# Fitting a helical minibinder to ribosomal protein bL9

An arginine stands on a helix at one side of this site on bL9, a large ribosomal subunit protein from Alphaproteobacteria. The surrounding surface combines exposed backbone, isoleucines, a pair of tyrosines and several more basic side chains.

Target sequence: MEVILLEKISKLGNIGETVKVRDGYARNYLIPKKVAIRATEANKKVFEEKKDELEKANLKKIEEAKKVLELLPKSIILFREASEQGALFGSVTSRDIVKEINELKKISLNAKDIILKSNIKNLGNYKVEVILHAEVTSIIEVNVKNIEESESQ

Starting binder: SEARVRRAVETITDLLQDEVDELSDEELEDLAIARLNYIADQFSDEDFDEVFDRVMAALRRMLAEKAARQ

A model of the two together, with the target as the first chain:
């Protein structure tokens, strides 16, 4: 299915680009979420009528994302129970990271904004990408330490 | 390749499984889509479509199981 993007999507395309995507992706996500519309002649005219509004809205999203980026910590510390070998009894997920950042900095990140290669299952230091917009990204360091360290001192 | 597709599907579904009871259904869908979009350029269009379909099918099963647990 060919669709016209109403937002920039990393790795897919820019606002106003016509892209070919799988029917399921378009029908189950892109179109219902109003991220894209079908590439019909009628919809091309609709896009041209709304082009300036969509571009202004995108710039506003970028500016808002940049303000959140300025508030992000360079690093955070999470305390967890671990085995003698440093294996966590559970994991650190995107939700756990977001919860800590939001509490520390009084911002409203979502789990989807955090890119983990896999959930964290060991003590250590991890570089985690934060994607606030296709054009607004950063890297933070997540330090997972033994909970006994938080209680000493 | 099928091995790369399988590994990507397993990686994303494992992430979703750990969060299924802590996130809303909408938050889980958004997380799944964000992870799929992040890896899209690592695959051919055909392989990416396969990863996408298998991840979304797994998510639907997770959500159905969650609903059954009340």
């Amino acid at each position: 299915m060919e669709v016209i993007l109403l937002e920039k999507i990393s790795k897919l395309g820019n606002i106003g680009e016509t892209v070919k995507v799988r029917d399921g992706y378009a029908r189950n996500y892109l179109i219902p979420k109003k991220v894209a519309i079908r590439a019909t002649e009628a919809n091309k005219k609709v896009f041209e009528e709304k082009k300036d509004e969509l571009e202004k809205a995108n710039l506003k999203k970028i500016e808002e994302a940049k303000k959140v980026l300025e508030l992000l910590p360079k690093s955070i510390i999470l305390f967890r129970e671990a085995s003698e070998q440093g294996a966590l009894f559970g994991s650190v997920t995107s939700r756990d990271i977001v919860k800590e950042i939001n509490e520390l900095k009084k911002i409203s990140l979502n789990a989807k904004d955090i890119i983990l290669k896999s959930n964290i299952k060991n003590l250590g230091n991890y570089k985690v990408e934060v994607i606030l917009h296709a054009e607004v990204t950063s890297i933070i360091e997540v330090n997972v330490k033994n909970i006994e360290e938080s209680e000493s001192q | 390749s099928e091995a790369r597709v399988r590994r990507a599907v397993e990686t994303i579904t494992d992430l979703l499984q750990d969060e299924v009871d802590e996130l809303s259904d909408e938050e889980l869908e958004d997380l799944a889509i964000a992870r799929l979009n992040y890896i899209a350029d690592q695959f051919s269009d055909e392989d990416f479509d396969e990863v996408f379909d298998r991840v979304m099918a797994a998510l639907r099963r997770m959500l159905a199981e969650k609903a059954a647990r009340q």

That arginine, target R95, met E19, E22 and L23 around the end of the binder's first helix. The second helix lay against target Y29, K112 and I115, and the third faced target R22 and Y25. All structures and binding outcomes here were computed from models of the complex, and none was measured. Each variant was built on the incumbent, the best design up to that point, and compared with it.

## 1. D30->K, A40->L, F52->V

With D30->K, A40->L and F52->V, the variant came out far behind the starting design in the prediction. It could not be placed reliably on the target. Binder D30 had rested against target K112, A40 had grazed target K11, and F52 had lain on target Y25. A lysine facing a lysine may have been repelled, but the three mutations could not be separated.

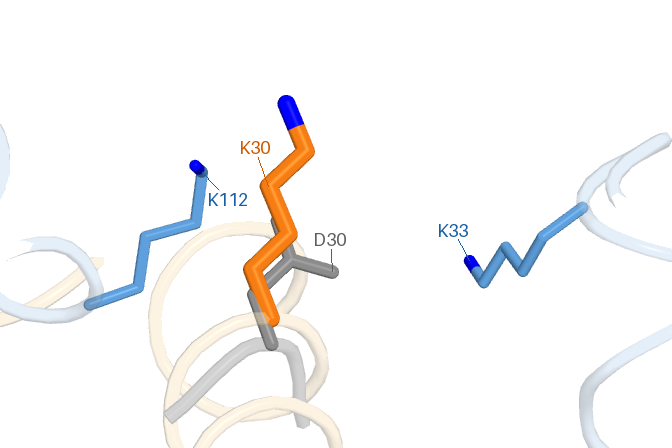
Binder D30->K near target K33 and K112, with the old side chain gray, the new one orange and target residues blue. Dashes in these pictures mark polar contacts in a single prediction; a bond that most other predictions lack is treated as absent in the text.

## 2. L15->I, E19->D, R35->Y

Together, L15->I, E19->D and R35->Y left predicted binding about level. Binder I15 only brushed target S118 and N119, where leucine had packed. The shorter D19 hydrogen-bonded to target T93 instead of the backbone of S94 and R95. Binder Y35 kept both of arginine's contacts, with target I115 and the L116 backbone. The starting design stayed.

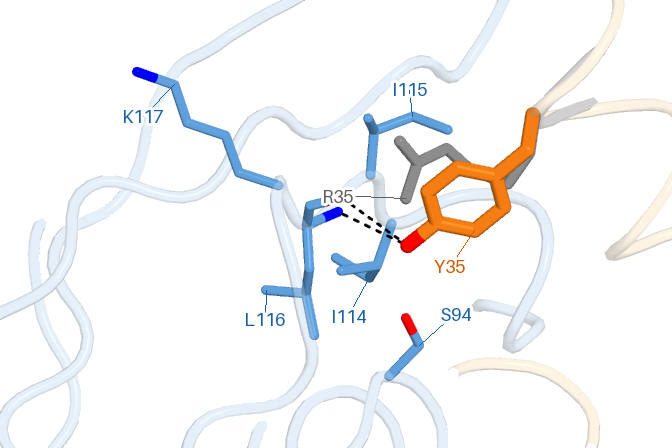
Binder R35->Y beside target I114, I115 and L116.

## 3. L15->Y, E19->S, Y38->F

The combination L15->Y, E19->S and Y38->F was a much poorer predicted binder, with no dependable docking. Tyrosine added bulk by target S118 and N119, serine was probably too short to reach the target backbone at S94 and R95, and phenylalanine lacked the hydroxyl that had bonded to target E129. Any of these could have mattered.

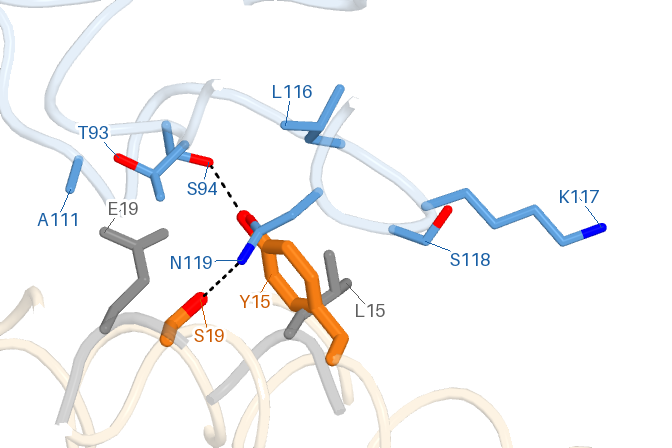
Binder L15->Y and E19->S near target T93, S94, S118 and N119.

## 4. L15->I, E19->Q, D47->E

L15->I, E19->Q and D47->E came out ahead in the prediction, and all three were carried forward. Binder I15 packed on target S118, while Q19 kept the contact with target T93 and the hydrogen bond to the R95 backbone. Binder D18 gained a bond to target S91, though E22 now sat near the like-charged target D96. Position 47 made no lasting contact with either side chain.

Glutamine keeps glutamate's reach and can donate as well as accept hydrogen bonds, which plausibly suits exposed backbone, but its contribution was not isolated.

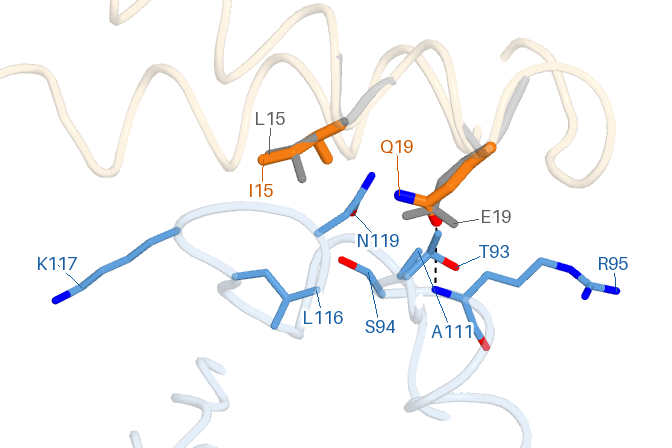
Binder E19->Q and L15->I by target T93, S94, R95 and L116.

## 5. D49->H

D49->H made no real difference to predicted binding and was not kept. Histidine packed on target R22 and G24, but the salt bridges from binder positions 49 and 53 to that arginine both vanished. New contacts, from binder N37 to target Y29 and binder F52 to target N28, may have compensated.

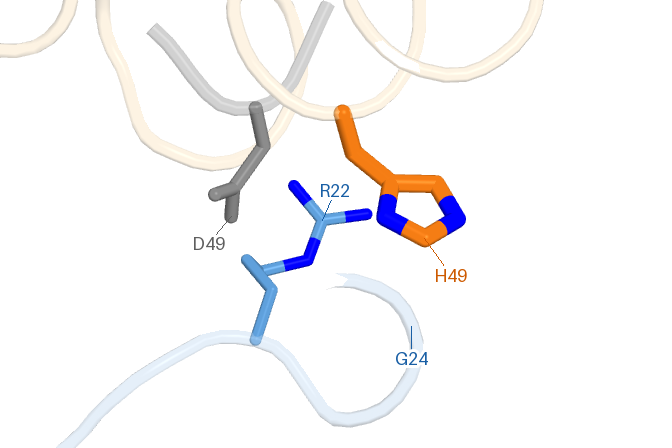
Binder D49->H beside target R22 and G24.

## 6. A34->D

A34->D alone put the variant far behind in the prediction, and the model found no convincing complex. The binder's alanine had sat against target K112. An acid might seem a natural partner for lysine, but the likely problem was squeezing a carboxylate into a close contact with little access to water.

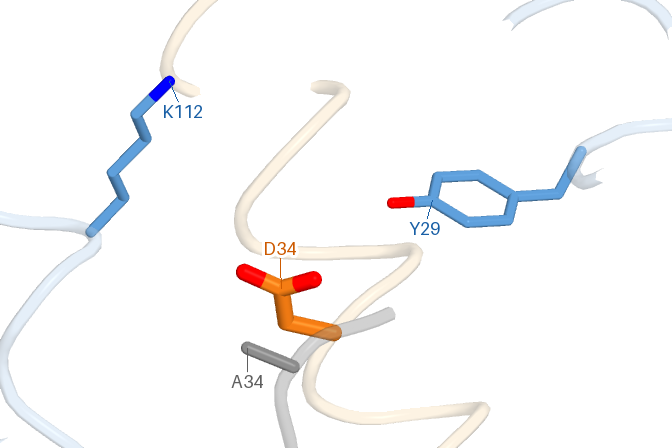
Binder A34->D near target Y29 and K112.

## 7. L31->M

L31->M gave a markedly poorer predicted binder. Leucine had only skimmed target A111 and K112, and methionine packed on A111. Elsewhere, binder A34 lost target K112, D18 lost its bond to target S91, and D53 lost its bridge to target R22, while the third helix picked up other contacts. This suggested a shift of the whole binder, though the local contacts did not explain so large a cost.

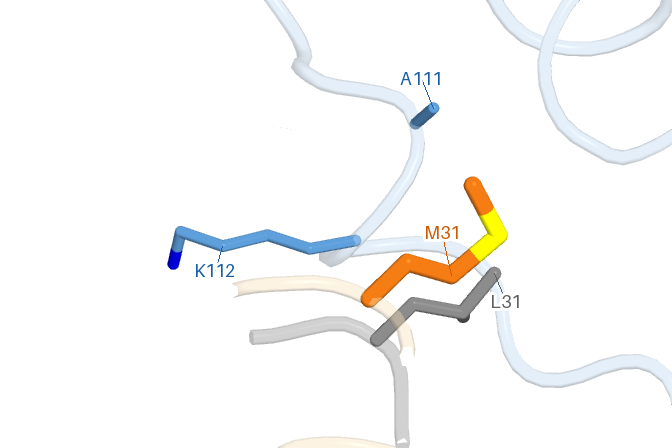
Binder L31->M against target A111 and K112.

## 8. S1->G, R4->E, Q19->N

Carrying S1->G, R4->E and Q19->N, the design fell a long way behind in the prediction. Binder positions 1 and 4 had no persistent target contact before or after. Asparagine, one methylene shorter than glutamine, hardly reached target T93, S94 and R95 and lost the backbone hydrogen bond. That made it the natural suspect, although the other mutations could have affected the first helix.

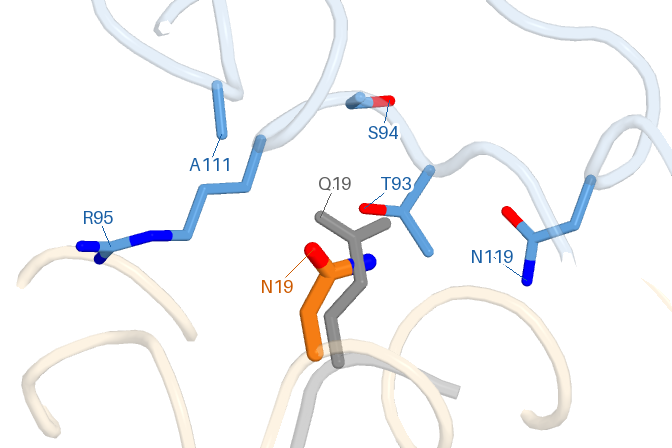
Binder Q19->N facing target T93, S94 and R95.

## 9. L23->Y

Predicted binding was far poorer after L23->Y, which left no trustworthy placement. From the loop between the binder's first two helices, leucine had packed on both target R95 and A111. A long, rigid ring with a polar tip probably could not fit the same space.

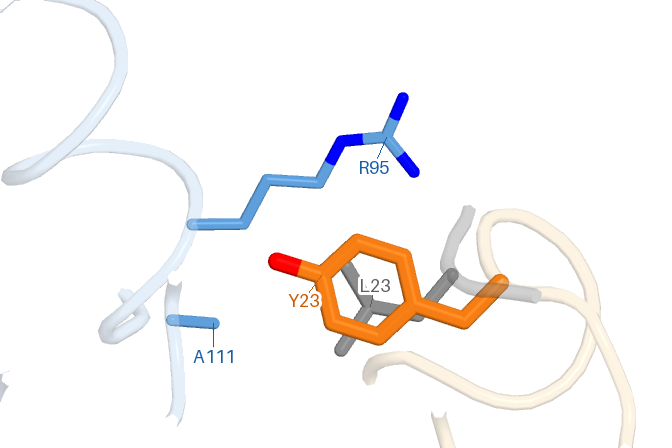
Binder L23->Y by target R95 and A111.

## 10. E22->N, I33->Y, D49->W

E22->N, I33->Y and D49->W together made a much poorer predicted binder. Binder Y33 added target Y25 to its existing Y29 contact, and W49 lay on target V21 and R22. N22 removed the like-charge encounter with target D96, but the salt bridges to target R95 and R22 were lost with the two acids. Since histidine at 49 had been tolerated, losing that acid was unlikely to be the whole explanation.

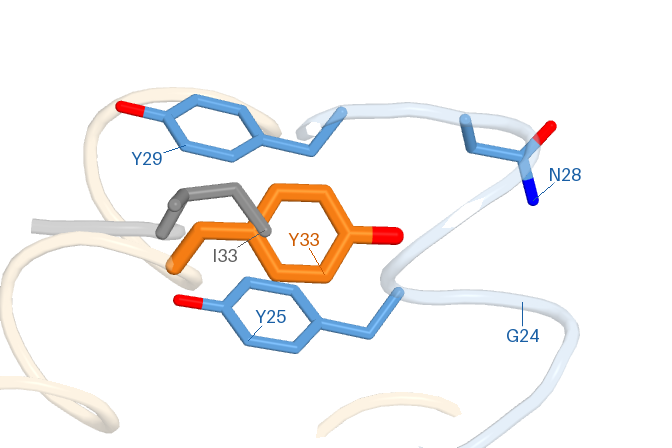
Binder I33->Y among target Y25, N28 and Y29.

## 11. D30->N, L31->M, R35->Y

The variant with D30->N, L31->M and R35->Y came out behind in the prediction. Binder N30 turned a salt bridge with target K33 into a hydrogen bond, M31 packed on target A111, and Y35 preserved arginine's contacts. Binder E22 also lost its bridge to target R95. Methionine had already been costly alone, though the setback here was smaller.

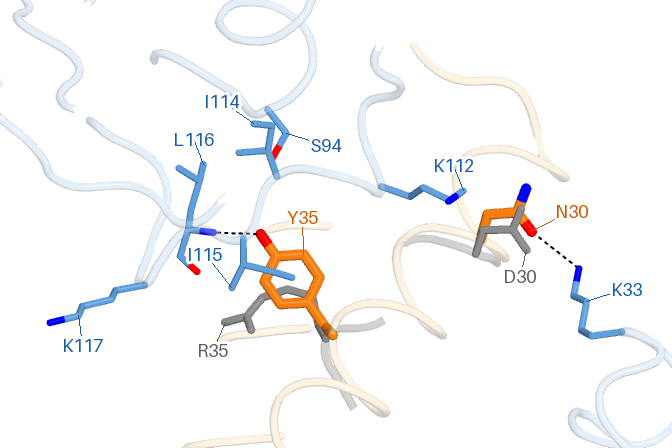
Binder R35->Y and D30->N near target K33, K112, I115 and L116.

## 12. F52->M

F52->M finished about even with the incumbent in the prediction and was not adopted. Methionine packed on target Y25 as phenylalanine had, although binder D18 lost its bond to target S91. Apparently a flexible hydrophobic chain could cover this tyrosine about as well as a ring.

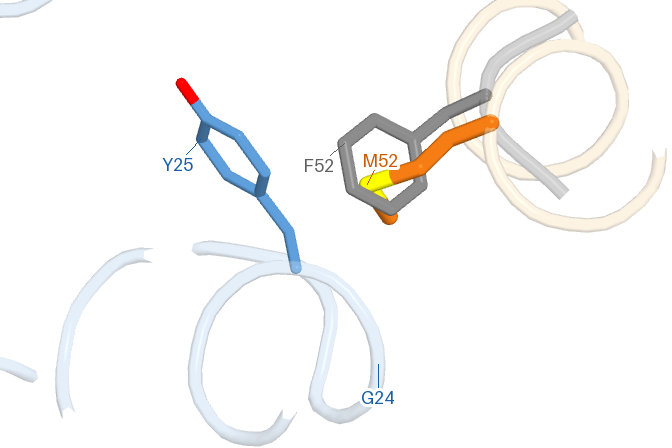
Binder F52->M beside target G24 and Y25.

## 13. R35->Q

R35->Q yielded a better predicted binder, which became the incumbent. Glutamine still packed on target I115, but bonded to the backbone of target I114 instead of L116. Neighbouring contacts filled in: binder I15 reached target L116, Q19 bonded to target S94, and L31 settled on target K112. A shorter, neutral side chain probably let the helices sit closer while removing a positive charge from beside a basic surface.

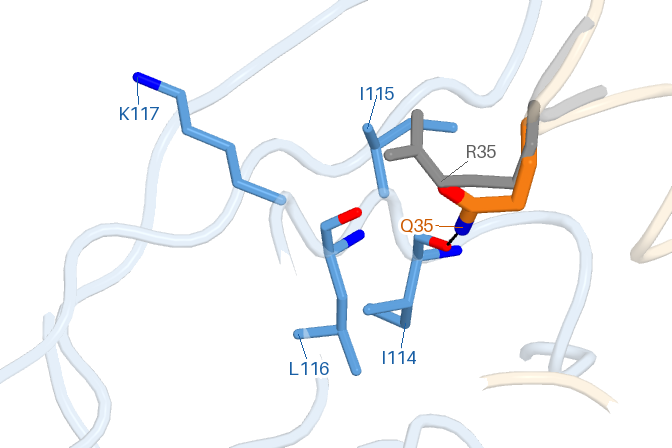
Binder R35->Q along target I114, I115 and L116.

## 14. L31->F, Y38->W, D53->G

With L31->F, Y38->W and D53->G, the design was a poorer predicted binder. Binder F31 extended its packing to target S94. W38 still covered target I115, E129 and I131 but lost tyrosine's hydrogen bond to E129. G53 gave up the salt bridge to target R22, and glycine may also have weakened the third helix. The loss could not be assigned to one mutation.

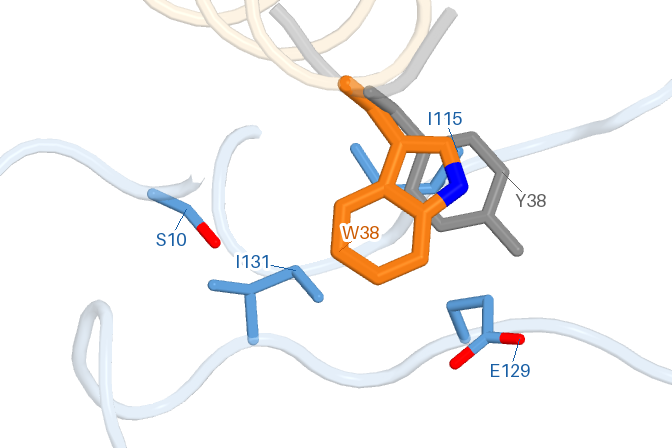
Binder Y38->W over target I115, E129 and I131.

## 15. A34->L

A34->L dropped the design far behind in the prediction. Where alanine had touched only target K112, leucine also reached D113, I114, I115 and I131. However, binder Q35 stopped packing on target I115, and Y38 on target E129 and I131. The extra bulk seemed to prop the second helix away from its partners.

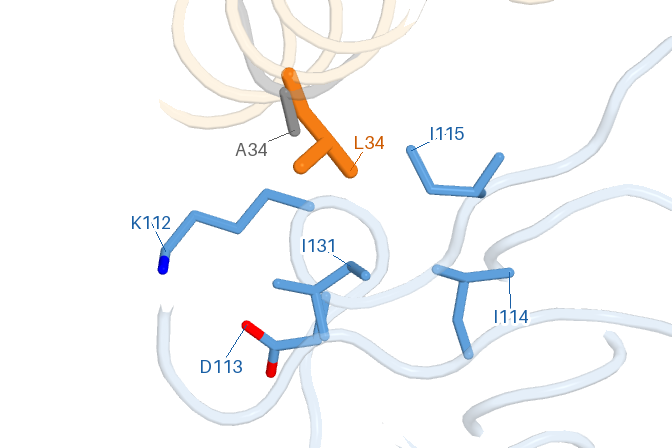
Binder A34->L among target K112, I114, I115 and I131.

## 16. A34->S

Predicted binding was essentially unchanged by A34->S, so alanine stayed. Serine kept the packing on target K112 and added a hydrogen bond to its backbone. Set beside aspartate and leucine, this suggested that the position could accept some polarity provided the side chain remained small.

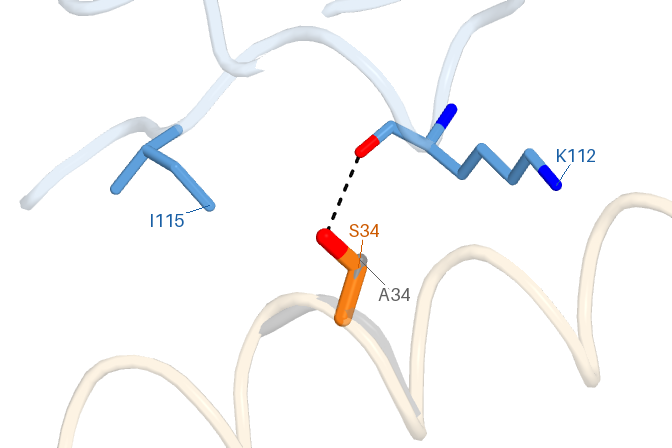
Binder A34->S beside target K112 and I115.

## 17. D14->I, D30->H, Q35->S

D14->I, D30->H and Q35->S produced a far poorer predicted binder whose position on the target was uncertain. Binder D14 had bonded to target N119 and paired with K121, D30 had paired with target K33, and Q35 had reached the target I114 backbone. Removing both acids while shortening the glutamine plausibly loosened two helices at once.

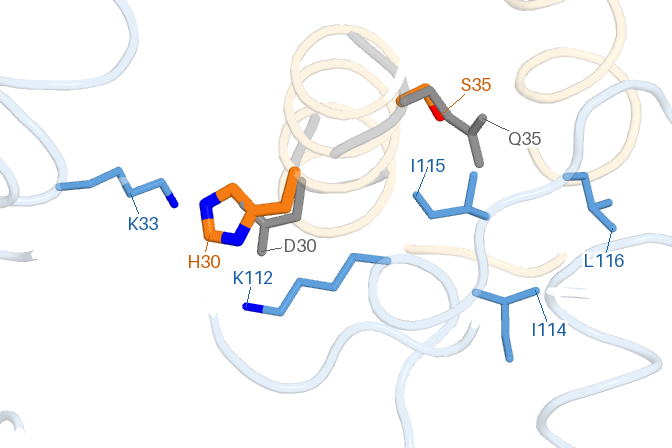
Binder D30->H and Q35->S near target K33, K112, I114 and I115, with the variant laid onto the earlier design's pose.

## 18. L31->W

L31->W came out neither ahead nor behind in the prediction, and leucine was retained. Tryptophan left target A111, packed on K112 and L116, and bonded to the I114 backbone. Binder Q19 switched its backbone bond from target R95 to S94, and Q35 gained one to target L116. With so large a ring tolerated, size alone could not account for methionine's result.

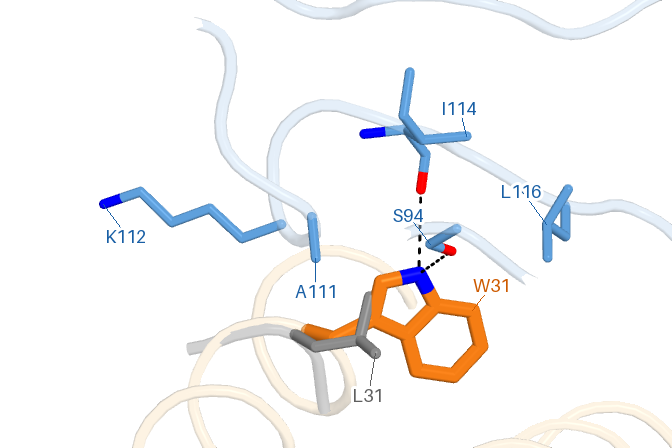
Binder L31->W among target A111, K112, I114 and L116.

## The resulting design

The best design was variant 13, carrying L15->I, E19->Q, R35->Q and D47->E. It was a far better predicted binder than the starting design, and its interface was modelled with confidence.

Final binder: SEARVRRAVETITDILQDQVDELSDEELEDLAIAQLNYIADQFSDEEFDEVFDRVMAALRRMLAEKAARQ

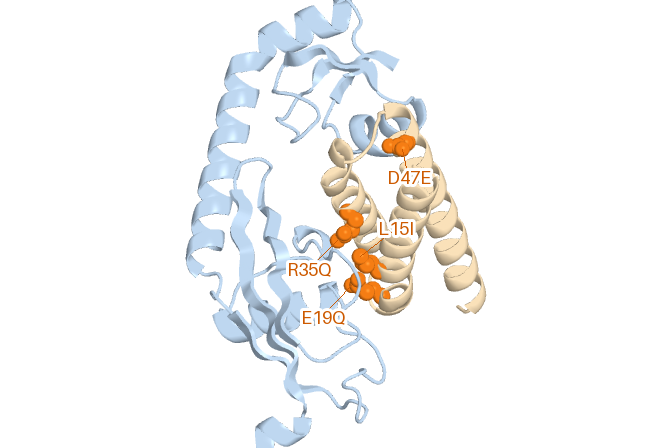
The whole final complex, with the target pale blue, the binder pale orange and side chains that differ from the start shown as orange spheres.

## What this target wants

The predictions favored neutral side chains with enough reach to hydrogen-bond to the target's exposed backbone. Binder Q35, against target I114 and I115, was the one improvement isolated by a single mutation. Q19 played a similar part at target T93 to R95, although it arrived with I15 and E47.

Packing called for a precise fit. The models favored alanine or serine at binder position 34 against target K112, and leucine at 23 against target R95 and A111. Leucine or tryptophan served at 31, and phenylalanine or methionine at 52 over target Y25. Binder I15 covered target L116 to N119, and Y38 offered both a ring for target I115 and I131 and a hydroxyl for E129.

Binder acids met the basic surface, with D14, E22, D30 and D41 pairing with target K121, R95, K33 and K11, respectively. Their individual worth remained untested, while the bridges from D49 and D53 to target R22 could be traded for other contacts.

The clearest things to avoid in these predictions were aspartate or leucine at binder position 34, tyrosine at 23 and methionine at 31. Shortening Q19 or removing several acids together also looked risky, though that evidence came only from combined mutations.